Biochemist: The starting design is a 63-residue minibinder: QEKLYKVIYEFAGKTVEKLMTKKEAIDFMAEKLHFGDNSVKFEPDSEESKELKKEYEKIKKAQ

Its target is a 3CxxC-type domain-containing protein from leotiomyceta: MVPTAKRYKPKAQRYEETTAMFPSLHEDVMNALAECSIVPEPWFNNNETDGTVMEDYSTFVMGRFDCRNQKCPQRGWSSKKIAICIRRFPNSGYNATVYKQRCKSCDRLGTLRLDDNSYVERVAYRLKKWAGVPMEMPLYRGIISGGPPHMFELCEGCKAGRCQG

Here is the predicted structure of the unmutated complex.
């Protein structure tokens, strides 16, 4: 009897998990939702293959990967584009699968050091959206919306190409 | 009547396509941009895609 599981993976990676879930961050997600009235209360679904998924949402989180090859010239890398798939289940259930990345020099899975705040922000935002919590269209935080013109526009004119025209 | 628009984006190093209403697409692109994901694209050569492209550029300028 010869099991052939994971023959499609590179030899060095066929027994390593290419994804991760962070159920321990559920408390932080709930803290981020503390001012929201989501009913029923969100719960983390540990079953990665639960077929009752209603919908999903794909986005990016941030973090750092350490290369498993200690002699790698990079030793590791940071990423602001670590893929995450957030899934919605009945009765306010959710989970989120984070996808690991490979070292470009060594072609080995990196060891992920997740930026927990980036995860919590994106998961909490998505849960609020799915629950129908009233939300403004998200805007970049540096934009002063609804106010009168601010002095930074004058600073831009002094420094930048506004005087060219 | 909810017309559906093809929205194209990147996930896990792959190009993914999803069908969405106009409202869903606007919300989707706004959220992606808010969290630093610039990969959203629309089906070329469609008048409806031109509308979505205009909205996308407005949201980008607001960042």

How does the binder sit on it?

Structural biologist: The predictions give it no reliable placement. Every structure and binding effect here is computed, not measured. Each variant is built from and compared with the reference, the best design so far.

Biochemist: What does K32S/F35R do in the binder's first helix?

Structural biologist: Predicted affinity decreases. Position 32 loses a positive charge, while position 35 gains one in place of an aromatic ring. Neither design docks convincingly, so contacts cannot explain the difference. The starting design remains the reference.

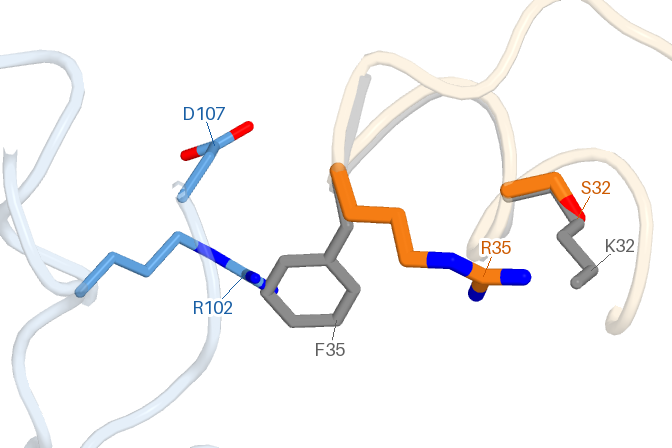
K32S/F35R near target Arg102 and Asp107, overlaid in the variant's pose, with old side chains gray, new ones orange and target residues blue. The close-ups each come from a single predicted structure, whose polar contacts are dashed; the text counts only contacts that most of the models share.

Biochemist: And E31D/F35Y, in the same helix?

Structural biologist: The modelled interface improves greatly, and a defined pose appears. Binder Asp31 hydrogen-bonds to Tyr57 and Thr59 on a target strand, rests against that tyrosine, and forms a salt bridge with Arg122 on a target helix. Binder Tyr35 lies against target Phe60 and Arg122 and hydrogen-bonds to the arginine. The shorter acid and added hydroxyl plausibly suit this partly polar, partly aromatic surface, though their contributions cannot be separated. This becomes the reference.

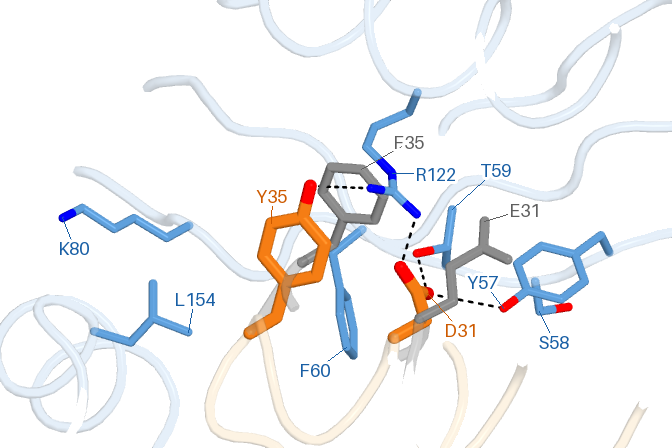
E31D/F35Y with target Tyr57, Thr59, Phe60 and Arg122.

Biochemist: How does K18R/D31M fare?

Structural biologist: Predicted affinity decreases sharply, and the placement becomes uncertain. In the reference, Lys18 on the binder's second strand makes a salt bridge with target Asp56 and a hydrogen bond to its backbone. Arginine keeps that charge, whereas methionine cannot reproduce the polar bonds of binder Asp31. That makes D31M the likelier cause, although either change could matter.

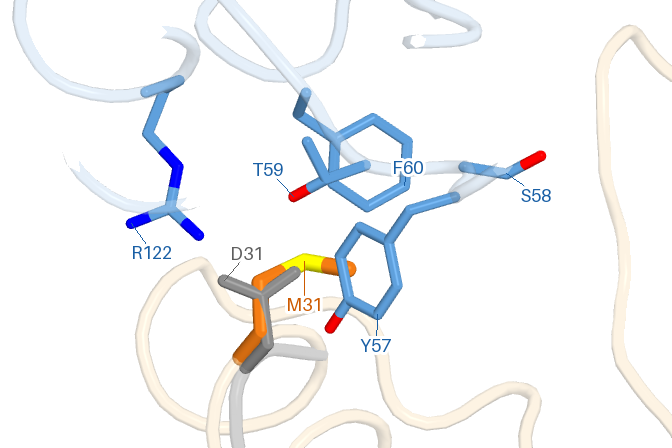
D31M laid onto the reference pose, near target Tyr57, Thr59 and Arg122.

Biochemist: What about K32R alone?

Structural biologist: Predicted affinity increases, and Arg32 is carried forward. Both lysine and arginine lean on target Phe60, but the binder settles differently. Arginine's flat, charged end may lie more favorably against the aromatic ring.

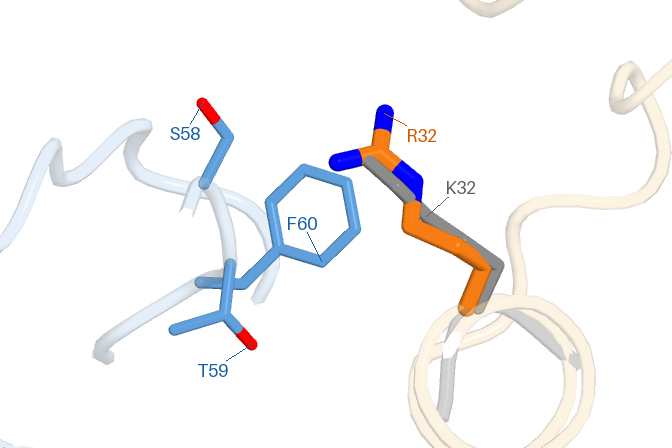
K32R overlaid in the variant's pose, with target Ser58, Thr59 and Phe60.

Biochemist: What happens with Y9L, on the binder's first strand?

Structural biologist: The modelled interface deteriorates severely. Binder Tyr9 rests against target Ser58, and with leucine no dependable pose emerges. The ring may supply a shape that leucine cannot match, or help support the binder's own fold. Tyr9 stays.

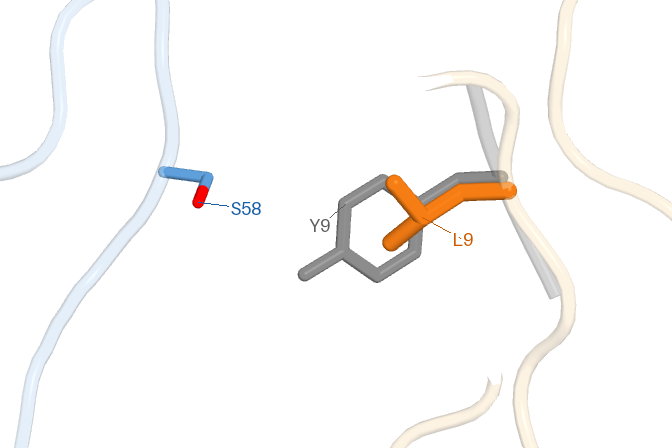
Y9L laid onto the reference pose beside target Ser58.

Biochemist: And F28I, back in the first helix?

Structural biologist: There is a large decrease in predicted affinity. Either side chain contacts target Tyr57, so no lost partner explains it. Perhaps a flat ring fits the tyrosine better, or isoleucine, which branches close to the backbone, suits the helix less well.

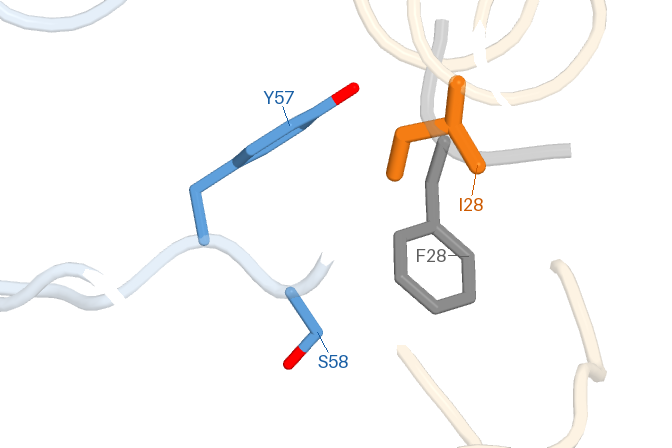
F28I beside target Tyr57 and Ser58.

Biochemist: What does A12G do in the loop after the first strand?

Structural biologist: The modelled interface deteriorates markedly. Binder Ala12 nestles against target Tyr99, whereas glycine only grazes target Ala83. The binder moves, and a new contact between its Ala62 and target Ile143 does not compensate. Removing the methyl group probably costs packing and may loosen the loop.

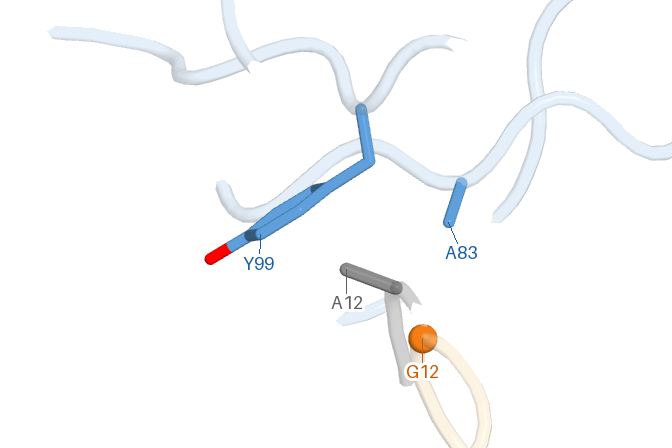
A12G with target Ala83 and Tyr99.

Biochemist: How about E43D/S46T, both at loop positions?

Structural biologist: The modelled interface improves, making this the reference. The acid gets shorter and the hydroxyl-bearing side chain gains a methyl group, but neither position touches the target consistently, before or after. The pose adjusts, so the effect may be indirect; the contacts leave it unexplained.

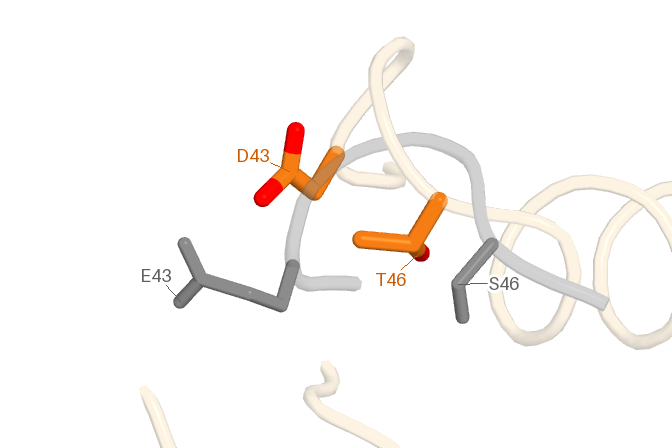
E43D/S46T, with no target residue near enough to draw.

Biochemist: What comes of H34Y/Y35F, at the end of the first helix?

Structural biologist: Predicted affinity decreases. Binder His34 sits against target Tyr140, but the larger Tyr34 finds no lasting partner. Binder Phe35 still meets target Phe60 and Arg122, yet loses the hydrogen bond to the arginine. The pose also shifts, and the backbone of binder Gly36 loses its hydrogen bond to target Lys81. Any of these losses could contribute, and neither change is kept.

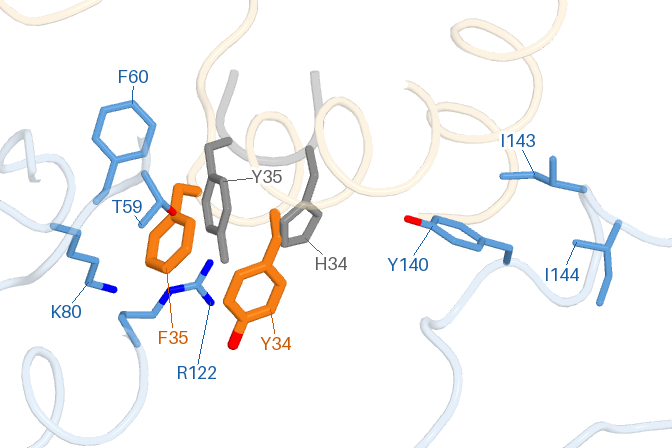
H34Y/Y35F with target Phe60, Arg122 and Tyr140.

Biochemist: And K23A/D31E?

Structural biologist: Predicted affinity is essentially unchanged, so the reference stands. Position 23, in the first helix, has no steady target partner with either residue. In the current reference, binder Asp31 hydrogen-bonds to target Tyr57 and Thr59, without its earlier salt bridge. Glu31 keeps both bonds in a shifted pose and lies against target Tyr57 and Tyr140. Either acid therefore seems acceptable in this background.

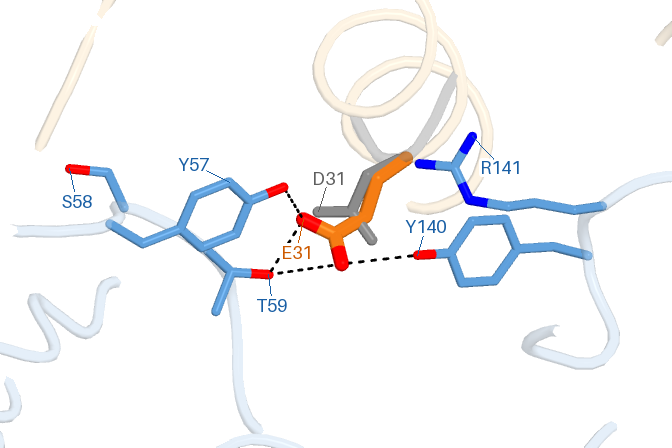
D31E overlaid in the variant's pose, with target Tyr57, Thr59 and Tyr140.

Biochemist: What follows from E24D/D27F, also in that helix?

Structural biologist: The modelled interface deteriorates greatly. Neither acid at position 24 engages the target steadily, but binder Asp27 forms a salt bridge with target Lys129. Phenylalanine trades that for contacts with target Tyr125, Met137 and Pro138 as the binder repositions. The new hydrophobic packing apparently cannot replace the charge pair, though E24D may share responsibility.

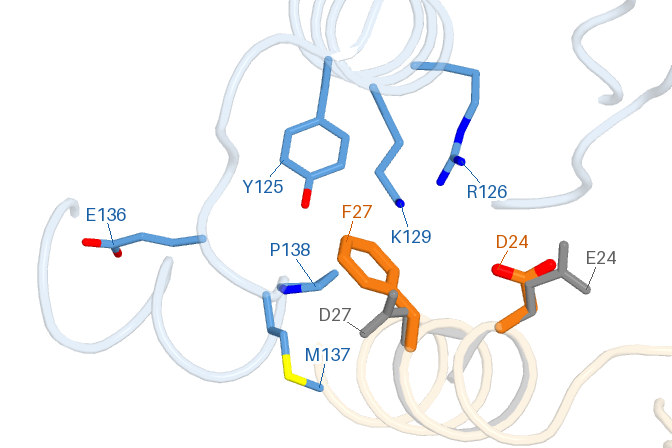
E24D/D27F overlaid in the variant's pose, with target Tyr125, Lys129, Met137 and Pro138.

Biochemist: How does K23N/D31Q compare?

Structural biologist: Predicted affinity decreases steeply, with no trustworthy pose. Binder Lys23 has no regular contact to lose, which points toward Asp31 and its bonds to target Tyr57 and Thr59. Glutamine resembles glutamate but is neutral, so charge may matter here. Asparagine at 23 could also weaken the helix.

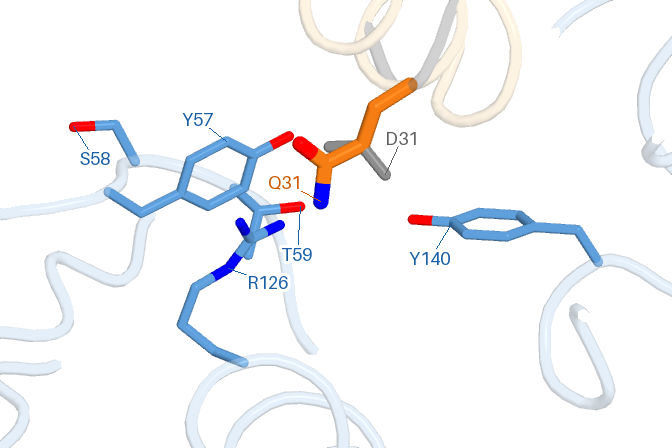
D31Q laid onto the reference pose, near target Tyr57, Thr59 and Tyr140.

Biochemist: What about F11I/D27S?

Structural biologist: The modelled interface deteriorates drastically, and the binder has no clear placement. In the reference, Phe11 on the first strand fits against target Ser58, Ala83, Ile84, Cys85 and Tyr99. Isoleucine may cover that patch poorly, while serine lacks the charge to pair with target Lys129. The two effects cannot be told apart.

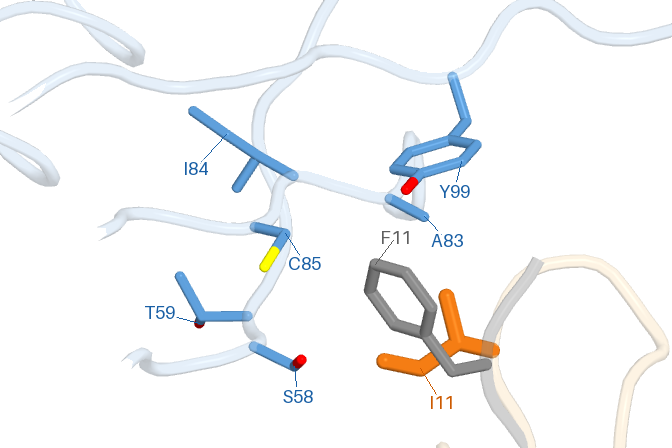
F11I laid onto the reference pose, with target Ser58, Ala83, Ile84, Cys85 and Tyr99.

Biochemist: And D31H/Y35F?

Structural biologist: Predicted affinity decreases by a wide margin, and the docking becomes uncertain. Histidine puts a bulkier, mostly neutral ring where the acid bonds to target Tyr57 and Thr59, while phenylalanine lacks a hydroxyl to offer target Arg122. Disturbing both neighboring polar attachments may be more than the interface tolerates.

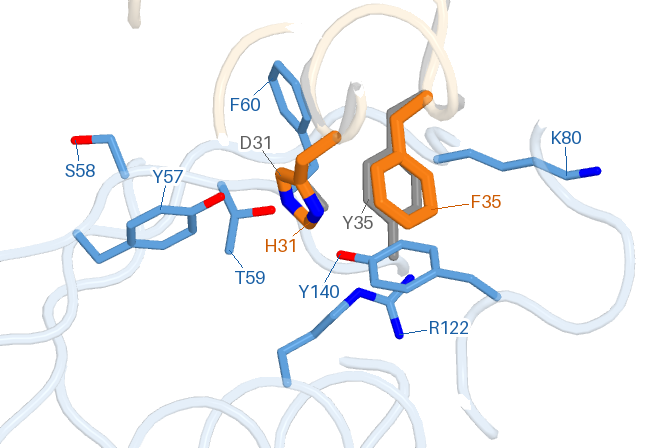
D31H/Y35F laid onto the reference pose, with target Tyr57, Thr59, Phe60 and Arg122.

Biochemist: What does A12I/A62S give?

Structural biologist: A large deterioration in the modelled interface. Like alanine, binder Ile12 meets target Tyr99, but the pose moves, perhaps to accommodate its bulk. In the binder's second helix, Ala62 only brushes target Ser145, and serine loses that touch. Crowding at position 12 is plausible, but this variant does not isolate it.

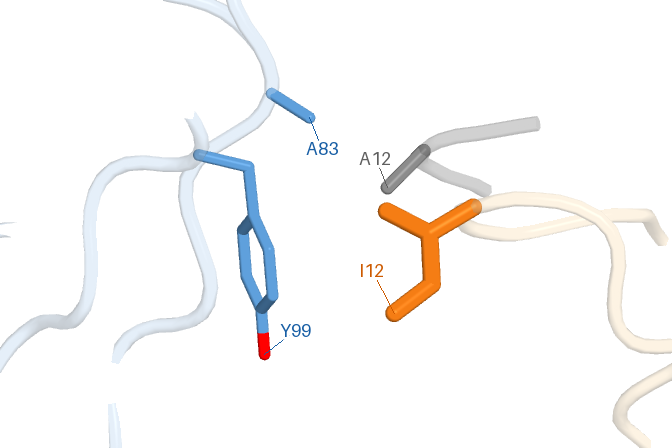
A12I beside target Ala83 and Tyr99.

Biochemist: And A30L/Q63Y, in the first helix and at the binder's tail?

Structural biologist: Predicted affinity decreases. Neither original residue has a stable target contact; Leu30 now presses against target Tyr140, and Tyr63 skims it. Binder Tyr9 regains its contact with target Ser58, absent from the current reference, but binder Lys23 comes close to target Lys129. Repulsion between those positive charges may outweigh the added packing.

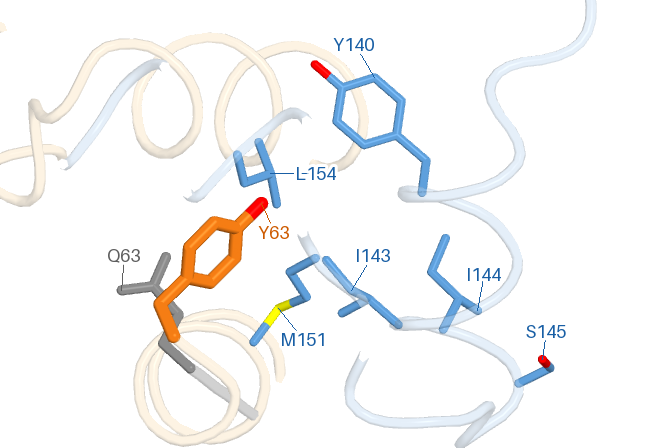
Q63Y with target Tyr140, Ile143, Ile144 and Ser145.

Biochemist: Which design comes out best overall?

Structural biologist: The one carrying E31D/K32R/F35Y/E43D/S46T, with a confidently modelled interface and predicted affinity far above the start. Its sequence is: QEKLYKVIYEFAGKTVEKLMTKKEAIDFMADRLHYGDNSVKFDPDTEESKELKKEYEKIKKAQ

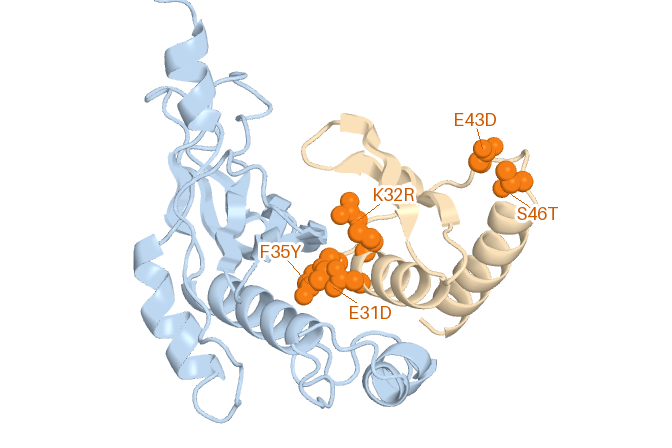
The whole final complex, with the target pale blue, the binder pale orange and side chains that differ from the start as orange spheres.

Biochemist: So what does this target want from a binder?

Structural biologist: The predictions favor a helix that combines acids with aromatic packing. They favor aspartate at 27, facing target Lys129, and an acid at 31, bonding to target Tyr57 and Thr59, where glutamate appears to serve about as well as aspartate. Around these, binder Phe28 meets target Tyr57, binder Arg32 meets target Phe60, and binder His34 meets target Tyr140. Binder Tyr35 offers both a ring and a hydroxyl to the target's Phe60 and Arg122 patch. Just past the helix, the backbone of binder Gly36 bonds to target Lys81 and binder Asp37 rests on target Phe60, though neither position is varied.

On the binder's strands and adjoining loop, the favored design keeps Phe11 against the target patch around Ile84, a small Ala12 beside target Tyr99, and a positive Lys18 opposite target Asp56. Binder Tyr9 and the Asp43/Thr46 pair are also preferred, despite having no steady contacts in the final pose.

The clearest things to avoid are leucine at 9, isoleucine at 28 and glycine at 12, each sharply disfavored on its own. Less certainly, because those changes come in pairs, the predictions disfavor losing the acid at 27 or 31, the ring at 11 or the hydroxyl at 35, and adding bulk at 12. They also argue against extra hydrophobic contact that sacrifices a salt bridge or brings like charges together.